Mutating a nanobody against a Clostridium sugar transporter subunit

A phenylalanine on a target helix stands out at this site: the nanobody both packs against it and hydrogen bonds to its backbone. The target is the PTS N-acetylglucosamine transporter subunit IIBC from Clostridium, possibly just one domain of it. Structures and outcomes alike come from computer prediction, with nothing measured in a laboratory.

Target sequence: MKVRKYLIISHNKLAEGMKNTVEFFSGENKELYFINCYIDNEPVGEKLKRFIQKLNYGDELIIFTDLIGGSVNQEAIKLLGQDKIHVISGFNLALVLEVLLLDKDSKLDEEIPLIVEKARKNICYMNTYKFEVEDED

Starting nanobody: QVQLQESGGGLVQPGGSLRLSCAASGSTKGVIEMGWYRQAPGKQRELVAAITAGGNTIYADSVKGRFTISRDNAKNTVYLQMNSLKPEDTAVYYCTAYSVITSRQYWGQGTQVTVSS

Modelled complex:
């Protein structure tokens, strides 16, 4: 049986904090992993390689990276040549939560772009934000 | 599109108990938190209690030890057991649900709780 796995990877402990916060809301998930980079001397690429080597053939992997174009993201996108690996940059809490809610049979290449677009729209400067409601007038 | 229906409010004497229920229907898949707010006359609405889909609970300090929130996932229903009720608990209690899919908090119509001799 193919297993969908989720990896949050970041500079410093952001990934650990995100995993903990996600599990506060949705409960423990045995397929949700984190990697904190630059907290020791091990290179990002080696941490990723070690994680990838533990995957079973046919597993799907969704990788959440922090800064787009940053060193963690750059190492992760080297994996994009492999089928069933998906990389997302600039994660936020709602993005991660919504991706974890996808049905196991969902087509990730169709669903992930939709979730990403929604997550981008939900980053708002609230001092000028106008809530969208159906116009009753 | 989440609809919330509260029940269980009423009039009770100080020291008494009530159990509020809130049933959620509609597109409930993305609901990651349900809970209760209350609003007393002339006061701002305040969080009373919340429970996440993972079972973690949050309580306002004013109700800790007296109120218990719980969830029946099979029925998409949350309950608020209110014990040792005080006159200051008198308010309209609103059920809420937050959906990460719609990025919205949904509200019930409210149920009146009155604690009076």
């Amino acid at each position: 049986m193919k297993v969908r796995k989720y990896l949050i990877i970041s500079h410093n402990k952001l990934a650990e904090g995100m995993k903990n916060t996600v599990e506060f809301f949705s409960g423990e998930n045995k397929e949700l992993y984190f990697i904190n980079c630059y907290i020791d001397n091990e290179p990002v690429g080696e941490k990723l390689k070690r994680f990838i080597q533990k995957l079973n053939y046919g597993d799907e992997l969704i990788i959440f990276t922090d800064l787009i174009g940053g060193s963690v993201n750059q190492e992760a996108i080297k994996l994009l040549g492999q089928d069933k690996i998906h990389v997302i940059s600039g994660f936020n809490l709602a993005l991660v939560l919504e991706v974890l809610l996808l049905d196991k049979d969902s087509k990730l290449d169709e669903e992930i772009p939709l979730i990403v677009e929604k997550a981008r729209k939900n980053i708002c400067y609230m001092n000028t934000y106008k809530f969208e409601v159906e116009d009753e007038d | 599109q989440v609809q919330l229906q509260e029940s269980g409010g009423g009039l009770v004497q100080p020291g008494g108990s009530l159990r509020l229920s809130c049933a959620a229907s509609g597109s409930t898949k993305g609901v990651i938190e349900m809970g209760w707010y209350r609003q007393a006359p002339g006061k701002q609405r305040e969080l009373v209690a919340a429970i996440t889909a993972g079972g973690n609970t949050i309580y306002a300090d004013s109700v800790k030890g007296r109120f218990t929130i719980s969830r029946d996932n099979a029925k998409n229903t949350v309950y608020l057991q209110m014990n040792s009720l005080k006159p200051e608990d008198t308010a309209v209690y609103y059920c809420t649900a937050y959906s990460v899919i719609t990025s919205r908090q949904y509200w019930g119509q409210g149920t009146q709780v009155t604690v009076s001799s």

Numbering is sequential along each chain and follows no antibody scheme. The binder's CDR2 loop meets target Phe24 and Phe25, CDR1 reaches Phe25, Leu101 and Asp103, and CDR3 lies against Ala94, Leu97, Glu98, Lys118 and Asn122. Each variant is built on and compared with the reference, the best design so far, and its mutations are kept only if it does better.

1. Binder asparagine 56 goes to lysine and serine 103 to alanine. Asn56 rests on target Phe24 and hydrogen bonds to its backbone, while Ser103 bonds to target Asn122. The predicted grip is about as tight as before. Lys56 keeps the packing but both hydrogen bonds disappear, suggesting that neither contributes much.

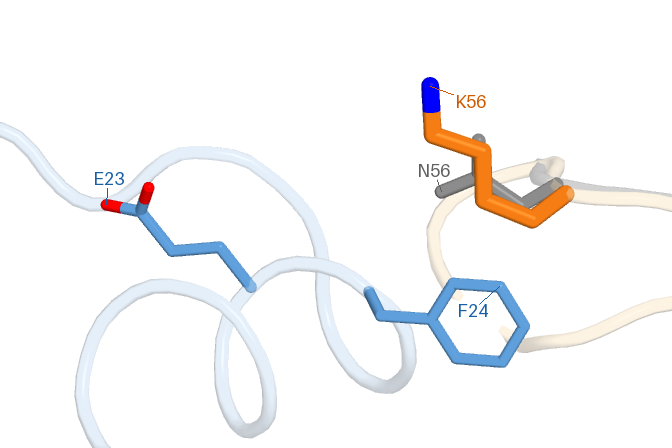
Asparagine 56 to lysine beside target Glu23 and Phe24, with the old side chain gray, the new one orange and target residues blue. The close-ups each come from a single predicted structure, whose polar contacts are dashed; a bond that most other predictions lack is treated as absent in the text.

2. Binder glycine 30 goes to aspartate and valine 100 to alanine. Gly30 grazes target Leu101, and Val100 sits against target Ala94 and Leu97. Together, the mutations are predicted to disfavor binding. No reliable pose emerges, so lost hydrophobic packing and a charge beside leucine are only possible causes.

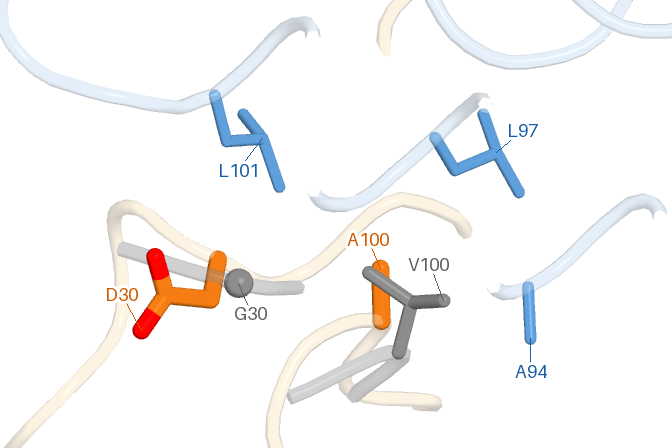
Valine 100 to alanine and glycine 30 to aspartate, with target Ala94, Leu97 and Leu101.

3. Binder isoleucine 32 goes to glutamate and threonine 52 to leucine. Both original residues touch target Phe25, and Thr52 also packs against Phe24 and bonds to its backbone. The variant is predicted to bind far less strongly than the reference. Its placement is uncertain, but glutamate probably suits this nonpolar patch poorly, and leucine lacks threonine's hydroxyl.

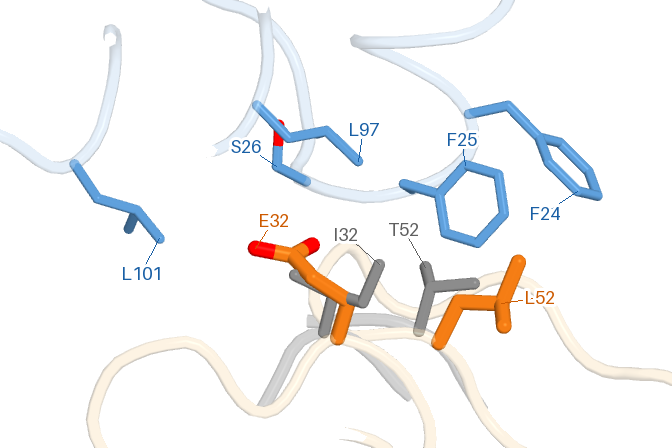
Threonine 52 to leucine and isoleucine 32 to glutamate, with target Phe24 and Phe25.

4. Binder asparagine 56, which packs against and bonds to target Phe24, goes to glutamine. The modelled variant engages the target about as strongly as the reference does. Gln56 retains only the packing, and binder Ile58 loses contact with Phe24, so both lost interactions seem dispensable.

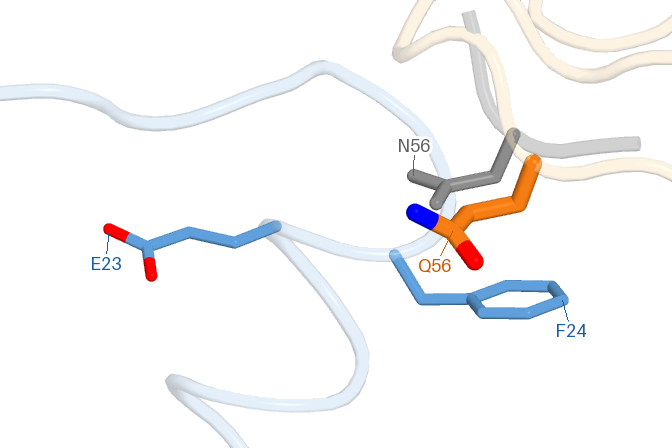
Asparagine 56 to glutamine, with target Glu23 and Phe24.

5. Binder valine 100 and serine 103 both go to leucine. The valine contacts target Ala94 and Leu97, and the serine bonds to Asn122. Predicted binding is impaired. Leu100 additionally reaches target Glu98 and Leu101, while Leu103 lies against target Lys118 and Asn122. These broader contacts do not explain the loss, though leucine may fit one site awkwardly.

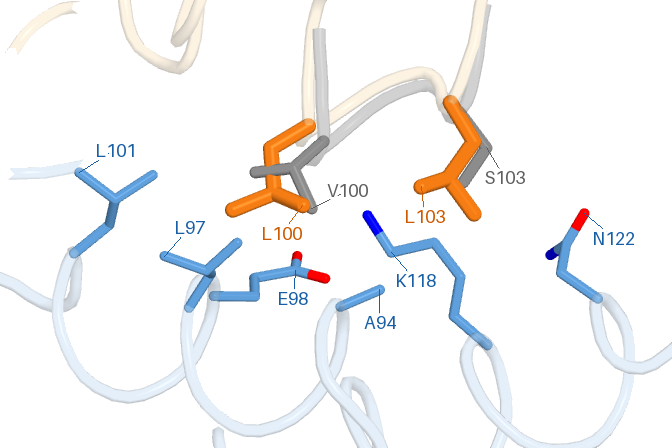
Valine 100 and serine 103 to leucine, with target Ala94, Leu97, Lys118 and Asn122.

6. Binder glycine 54 goes to serine and arginine 104 to lysine. Gly54 shares a backbone hydrogen bond with target Phe25, whereas Arg104 makes no lasting contact. The computed grip is essentially unchanged. Ser54 keeps that bond, adds one to the target's Phe24 backbone and touches Ser26, while Lys104 stays unengaged. Binder Ile58 leaves Phe24. A small side chain apparently fits at 54.

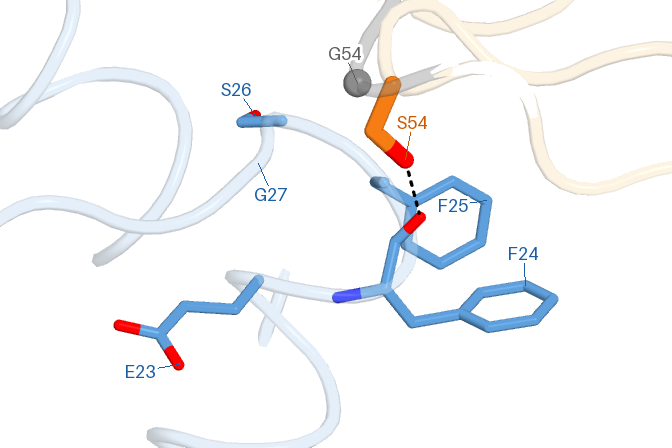
Glycine 54 to serine, with target Phe24, Phe25 and Ser26.

7. Binder glycine 30 goes to glutamate and valine 100 to arginine. The glycine skims target Leu101, and the valine covers Ala94 and Leu97. The pair is predicted to disfavor binding. Glu30 finds no stable partner. Arg100 contacts target Leu97 and Leu101 and bonds to the Leu97 backbone, but leaves Ala94. Binder Lys29 loses its hydrogen bond to target Leu101 and its salt bridge with Asp103, which may contribute to the decline.

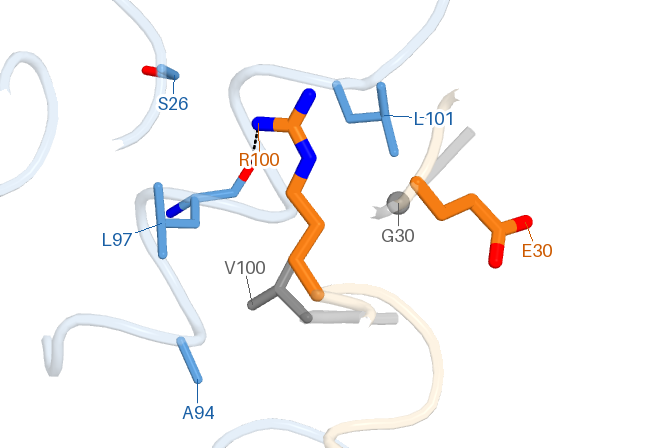
Valine 100 to arginine and glycine 30 to glutamate, with target Ala94, Leu97 and Leu101.

8. Binder isoleucine 101 goes to arginine and serine 103 to tyrosine. Ile101 touches target Glu98 and bonds through its own backbone to Lys118, while Ser103 bonds to target Asn122. The variant is predicted to bind more strongly and becomes the reference. Arg101 preserves isoleucine's contacts, and Tyr103 spreads over target Ala94, Lys118 and Asn122. The ring plausibly covers surface that serine cannot, though either mutation could be responsible.

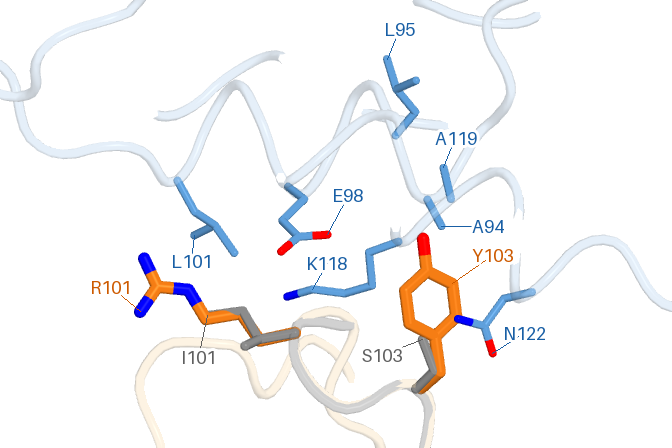
Serine 103 to tyrosine and isoleucine 101 to arginine, with target Ala94, Glu98, Lys118 and Asn122.

9. Binder isoleucine 32 goes to phenylalanine and glycine 54 to methionine. Both original residues meet target Phe25, by packing and by a backbone bond respectively. The modelled variant engages the target far less strongly than the reference does. Phe32 adds contacts with target Ser26, Leu97 and Leu101, and Met54 reaches target Gly27. Since contacts increase, they offer no direct explanation; the extra bulk may crowd the region around Phe25.

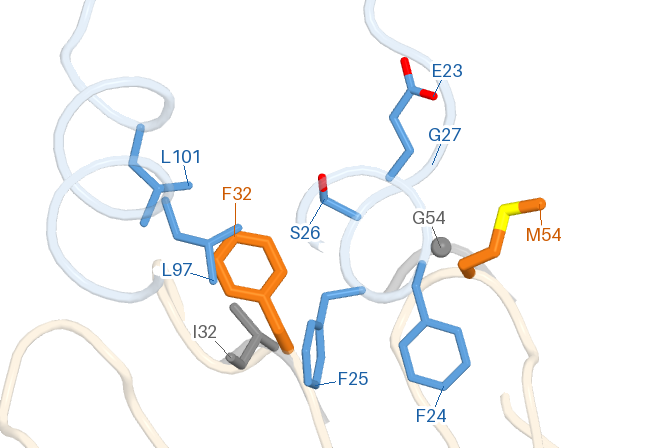
Glycine 54 to methionine and isoleucine 32 to phenylalanine, with target Phe25, Ser26, Gly27, Leu97 and Leu101.

10. Binder glycine 30, in marginal contact with target Leu101, goes to tyrosine. Predicted binding is improved, and the mutation is kept. Tyr30 lies against target Glu98 and Leu101. Binder Arg101 now forms a salt bridge with Glu98, although it also nears the target's positive Lys118. The tyrosine probably helps through its own packing and perhaps by positioning the arginine.

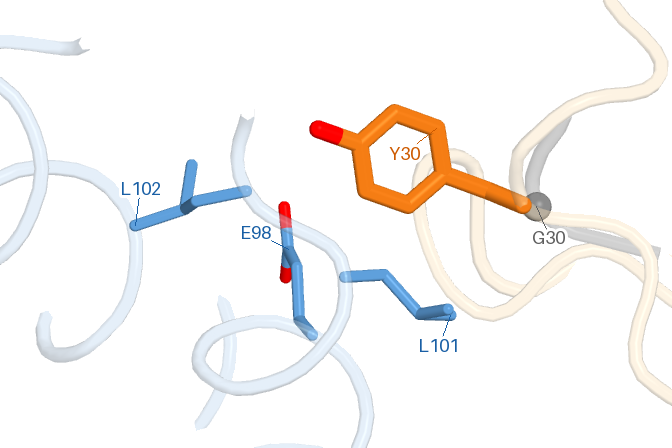
Glycine 30 to tyrosine, with target Glu98, Leu101 and Leu102.

11. Binder arginine 101 goes to glycine and tyrosine 103 to phenylalanine. Arg101 forms salt bridges with target Glu98 and Glu111, and Tyr103 covers target Ala94, Lys118 and Asn122. The predicted grip is looser than before. Phe103 keeps the same partners, but Gly101 retains only the backbone bond to Lys118. Losing the arginine side chain seems the likelier cause, although the missing hydroxyl may matter too.

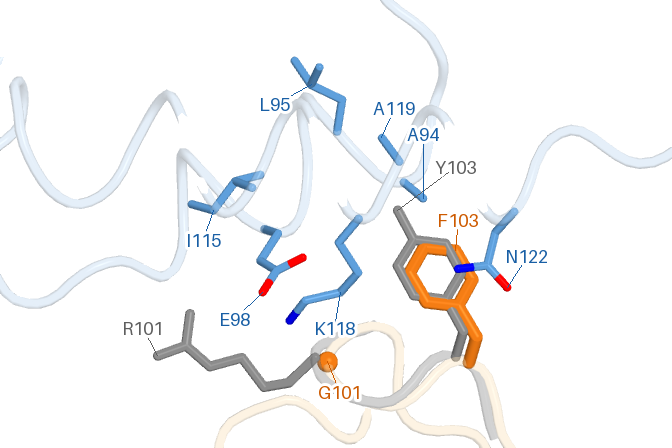
Tyrosine 103 to phenylalanine and arginine 101 to glycine, with target Ala94, Glu98, Lys118 and Asn122.

12. Binder glutamate 33 goes to valine and glycine 54 to alanine. Glu33 only brushes target Phe25, and Gly54 bonds to that residue's backbone. Together they are predicted to favor binding, and both are carried forward. Ala54 keeps the bond and gains contact with target Ser26, Val33 has no persistent partner, and binder Ile58 leaves target Phe24. Either the added methyl or the removal of a charge near Phe25 could explain the gain.

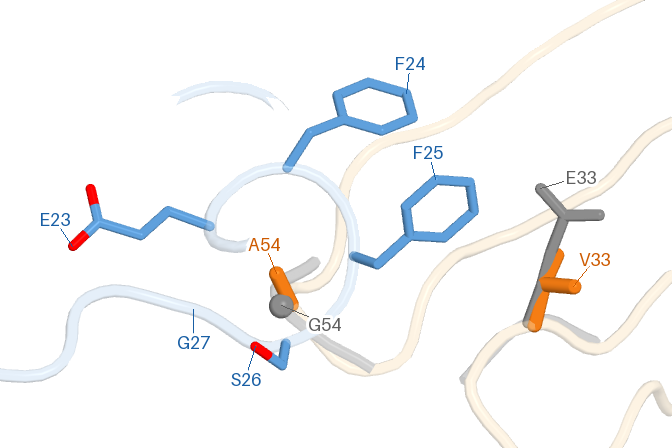
Glycine 54 to alanine and glutamate 33 to valine, with target Phe24, Phe25 and Ser26.

13. Binder tyrosine 103, resting on target Ala94, Lys118 and Asn122, goes to alanine. The variant is predicted to bind less strongly than the reference. Ala103 scarcely reaches Asn122, and new packing by binder Ile58 and Val100 does not compensate. This isolates the tyrosine's value, which likely lies in its broad ring.

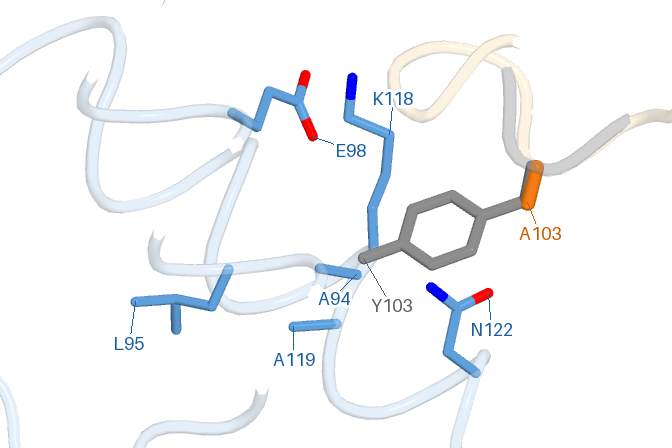
Tyrosine 103 to alanine, with target Ala94, Lys118 and Asn122.

14. Binder alanine 53, whose backbone bonds to that of target Phe25, goes to lysine. The modelled variant engages the target about as strongly as the reference does. Lys53 holds the bond and reaches target Leu101, while binder Val100 gains contact with target Glu98. Position 53 seems to act mainly through its backbone.

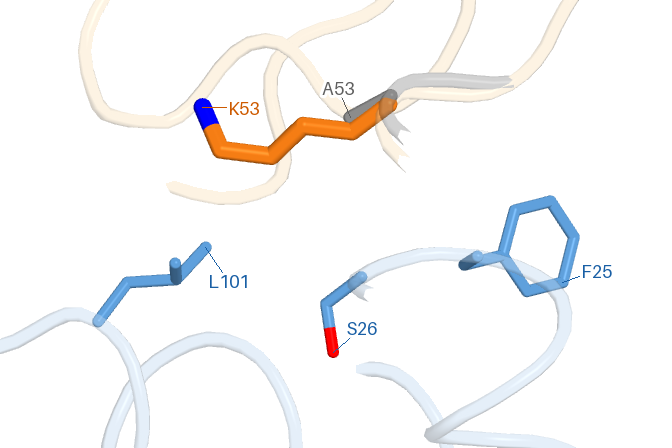
Alanine 53 to lysine, with target Phe25, Ser26 and Leu101.

15. Binder tyrosine 30 goes to methionine and threonine 52 to arginine. Tyr30 contacts target Glu98 and Leu101, while Thr52 nestles against target Phe24 and Phe25 and bonds to the Phe24 backbone. Predicted binding is greatly impaired. Met30 keeps tyrosine's partners and adds target Leu102. Arg52 still packs but loses the hydrogen bond, binder Asn56 leaves Phe24, and binder Arg101 stops packing against Glu98. Disruption of CDR2 is a plausible cause, though neither mutation is isolated.

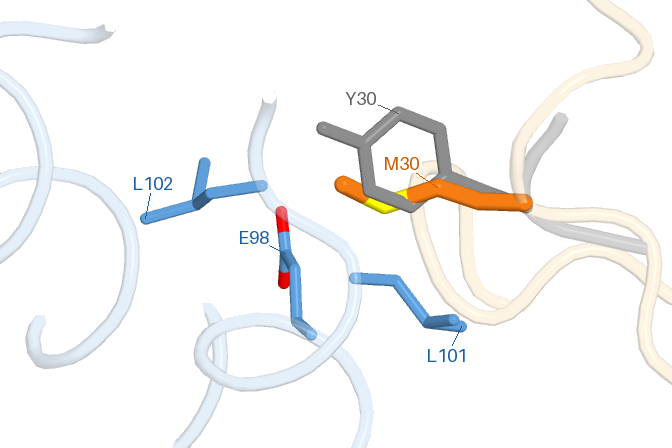
Tyrosine 30 to methionine, with target Glu98, Leu101 and Leu102.

16. Binder glutamine 105, which has no consistent target contact, goes to histidine. The computed grip is much as before. His105 is similarly unengaged, presumably because this position lies outside the working interface.

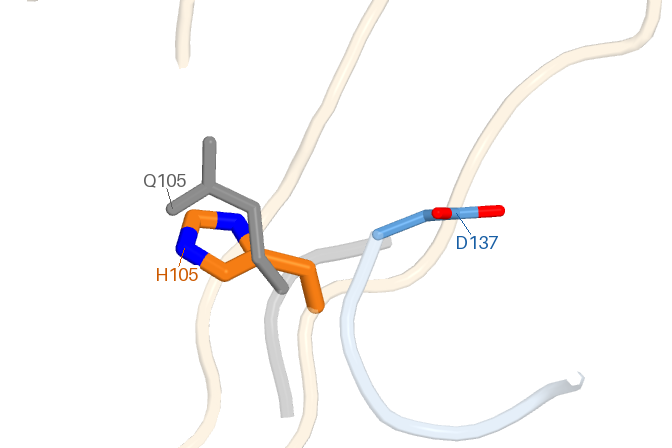
Glutamine 105 to histidine, with target Asp137.

The best design overall is variant 12, predicted to bind far better than the start. It carries glycine 30 to tyrosine, glutamate 33 to valine, glycine 54 to alanine, isoleucine 101 to arginine and serine 103 to tyrosine, and its interface is modelled with confidence.

Final nanobody: QVQLQESGGGLVQPGGSLRLSCAASGSTKYVIVMGWYRQAPGKQRELVAAITAAGNTIYADSVKGRFTISRDNAKNTVYLQMNSLKPEDTAVYYCTAYSVRTYRQYWGQGTQVTVSS

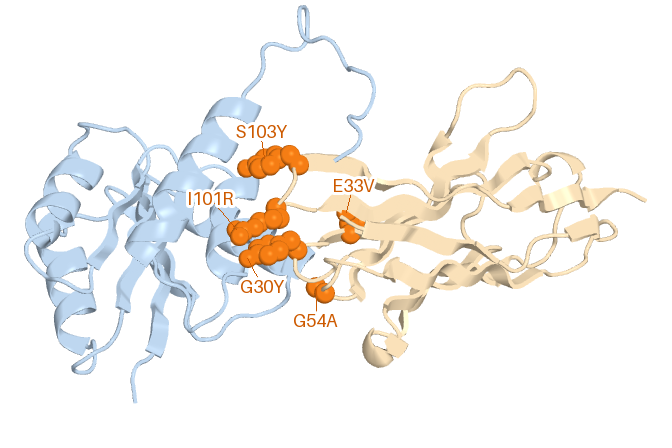
The whole final complex, with the target pale blue, the binder pale orange and side chains that differ from the start as orange spheres.

Around target Phe24 and Phe25, the predictions favor a close fit of modest side chains: binder Ile32, Thr52 with its hydrogen bond, and backbone bonds from positions 53 and 54. Alanine at 54 does well alongside valine at 33, while 53, 56, 104 and 105 tolerate the substitutions tried.

Along the target helices bearing Glu98 and Lys118, the predictions favor broader side chains: tyrosines at binder positions 30 and 103, each supported by a single mutation, and probably arginine at 101 to pair with the target's glutamates. They also favor keeping compact, hydrophobic Val100 against target Leu97 and Lys29 beside target Asp103.

The changes to avoid are acidic residues at binder position 30, charge or extra bulk at 32, large residues at 52 or 54, replacement of Val100, and glycine at 101. Each of these cautions rests on paired mutations, so the individual blame remains an inference.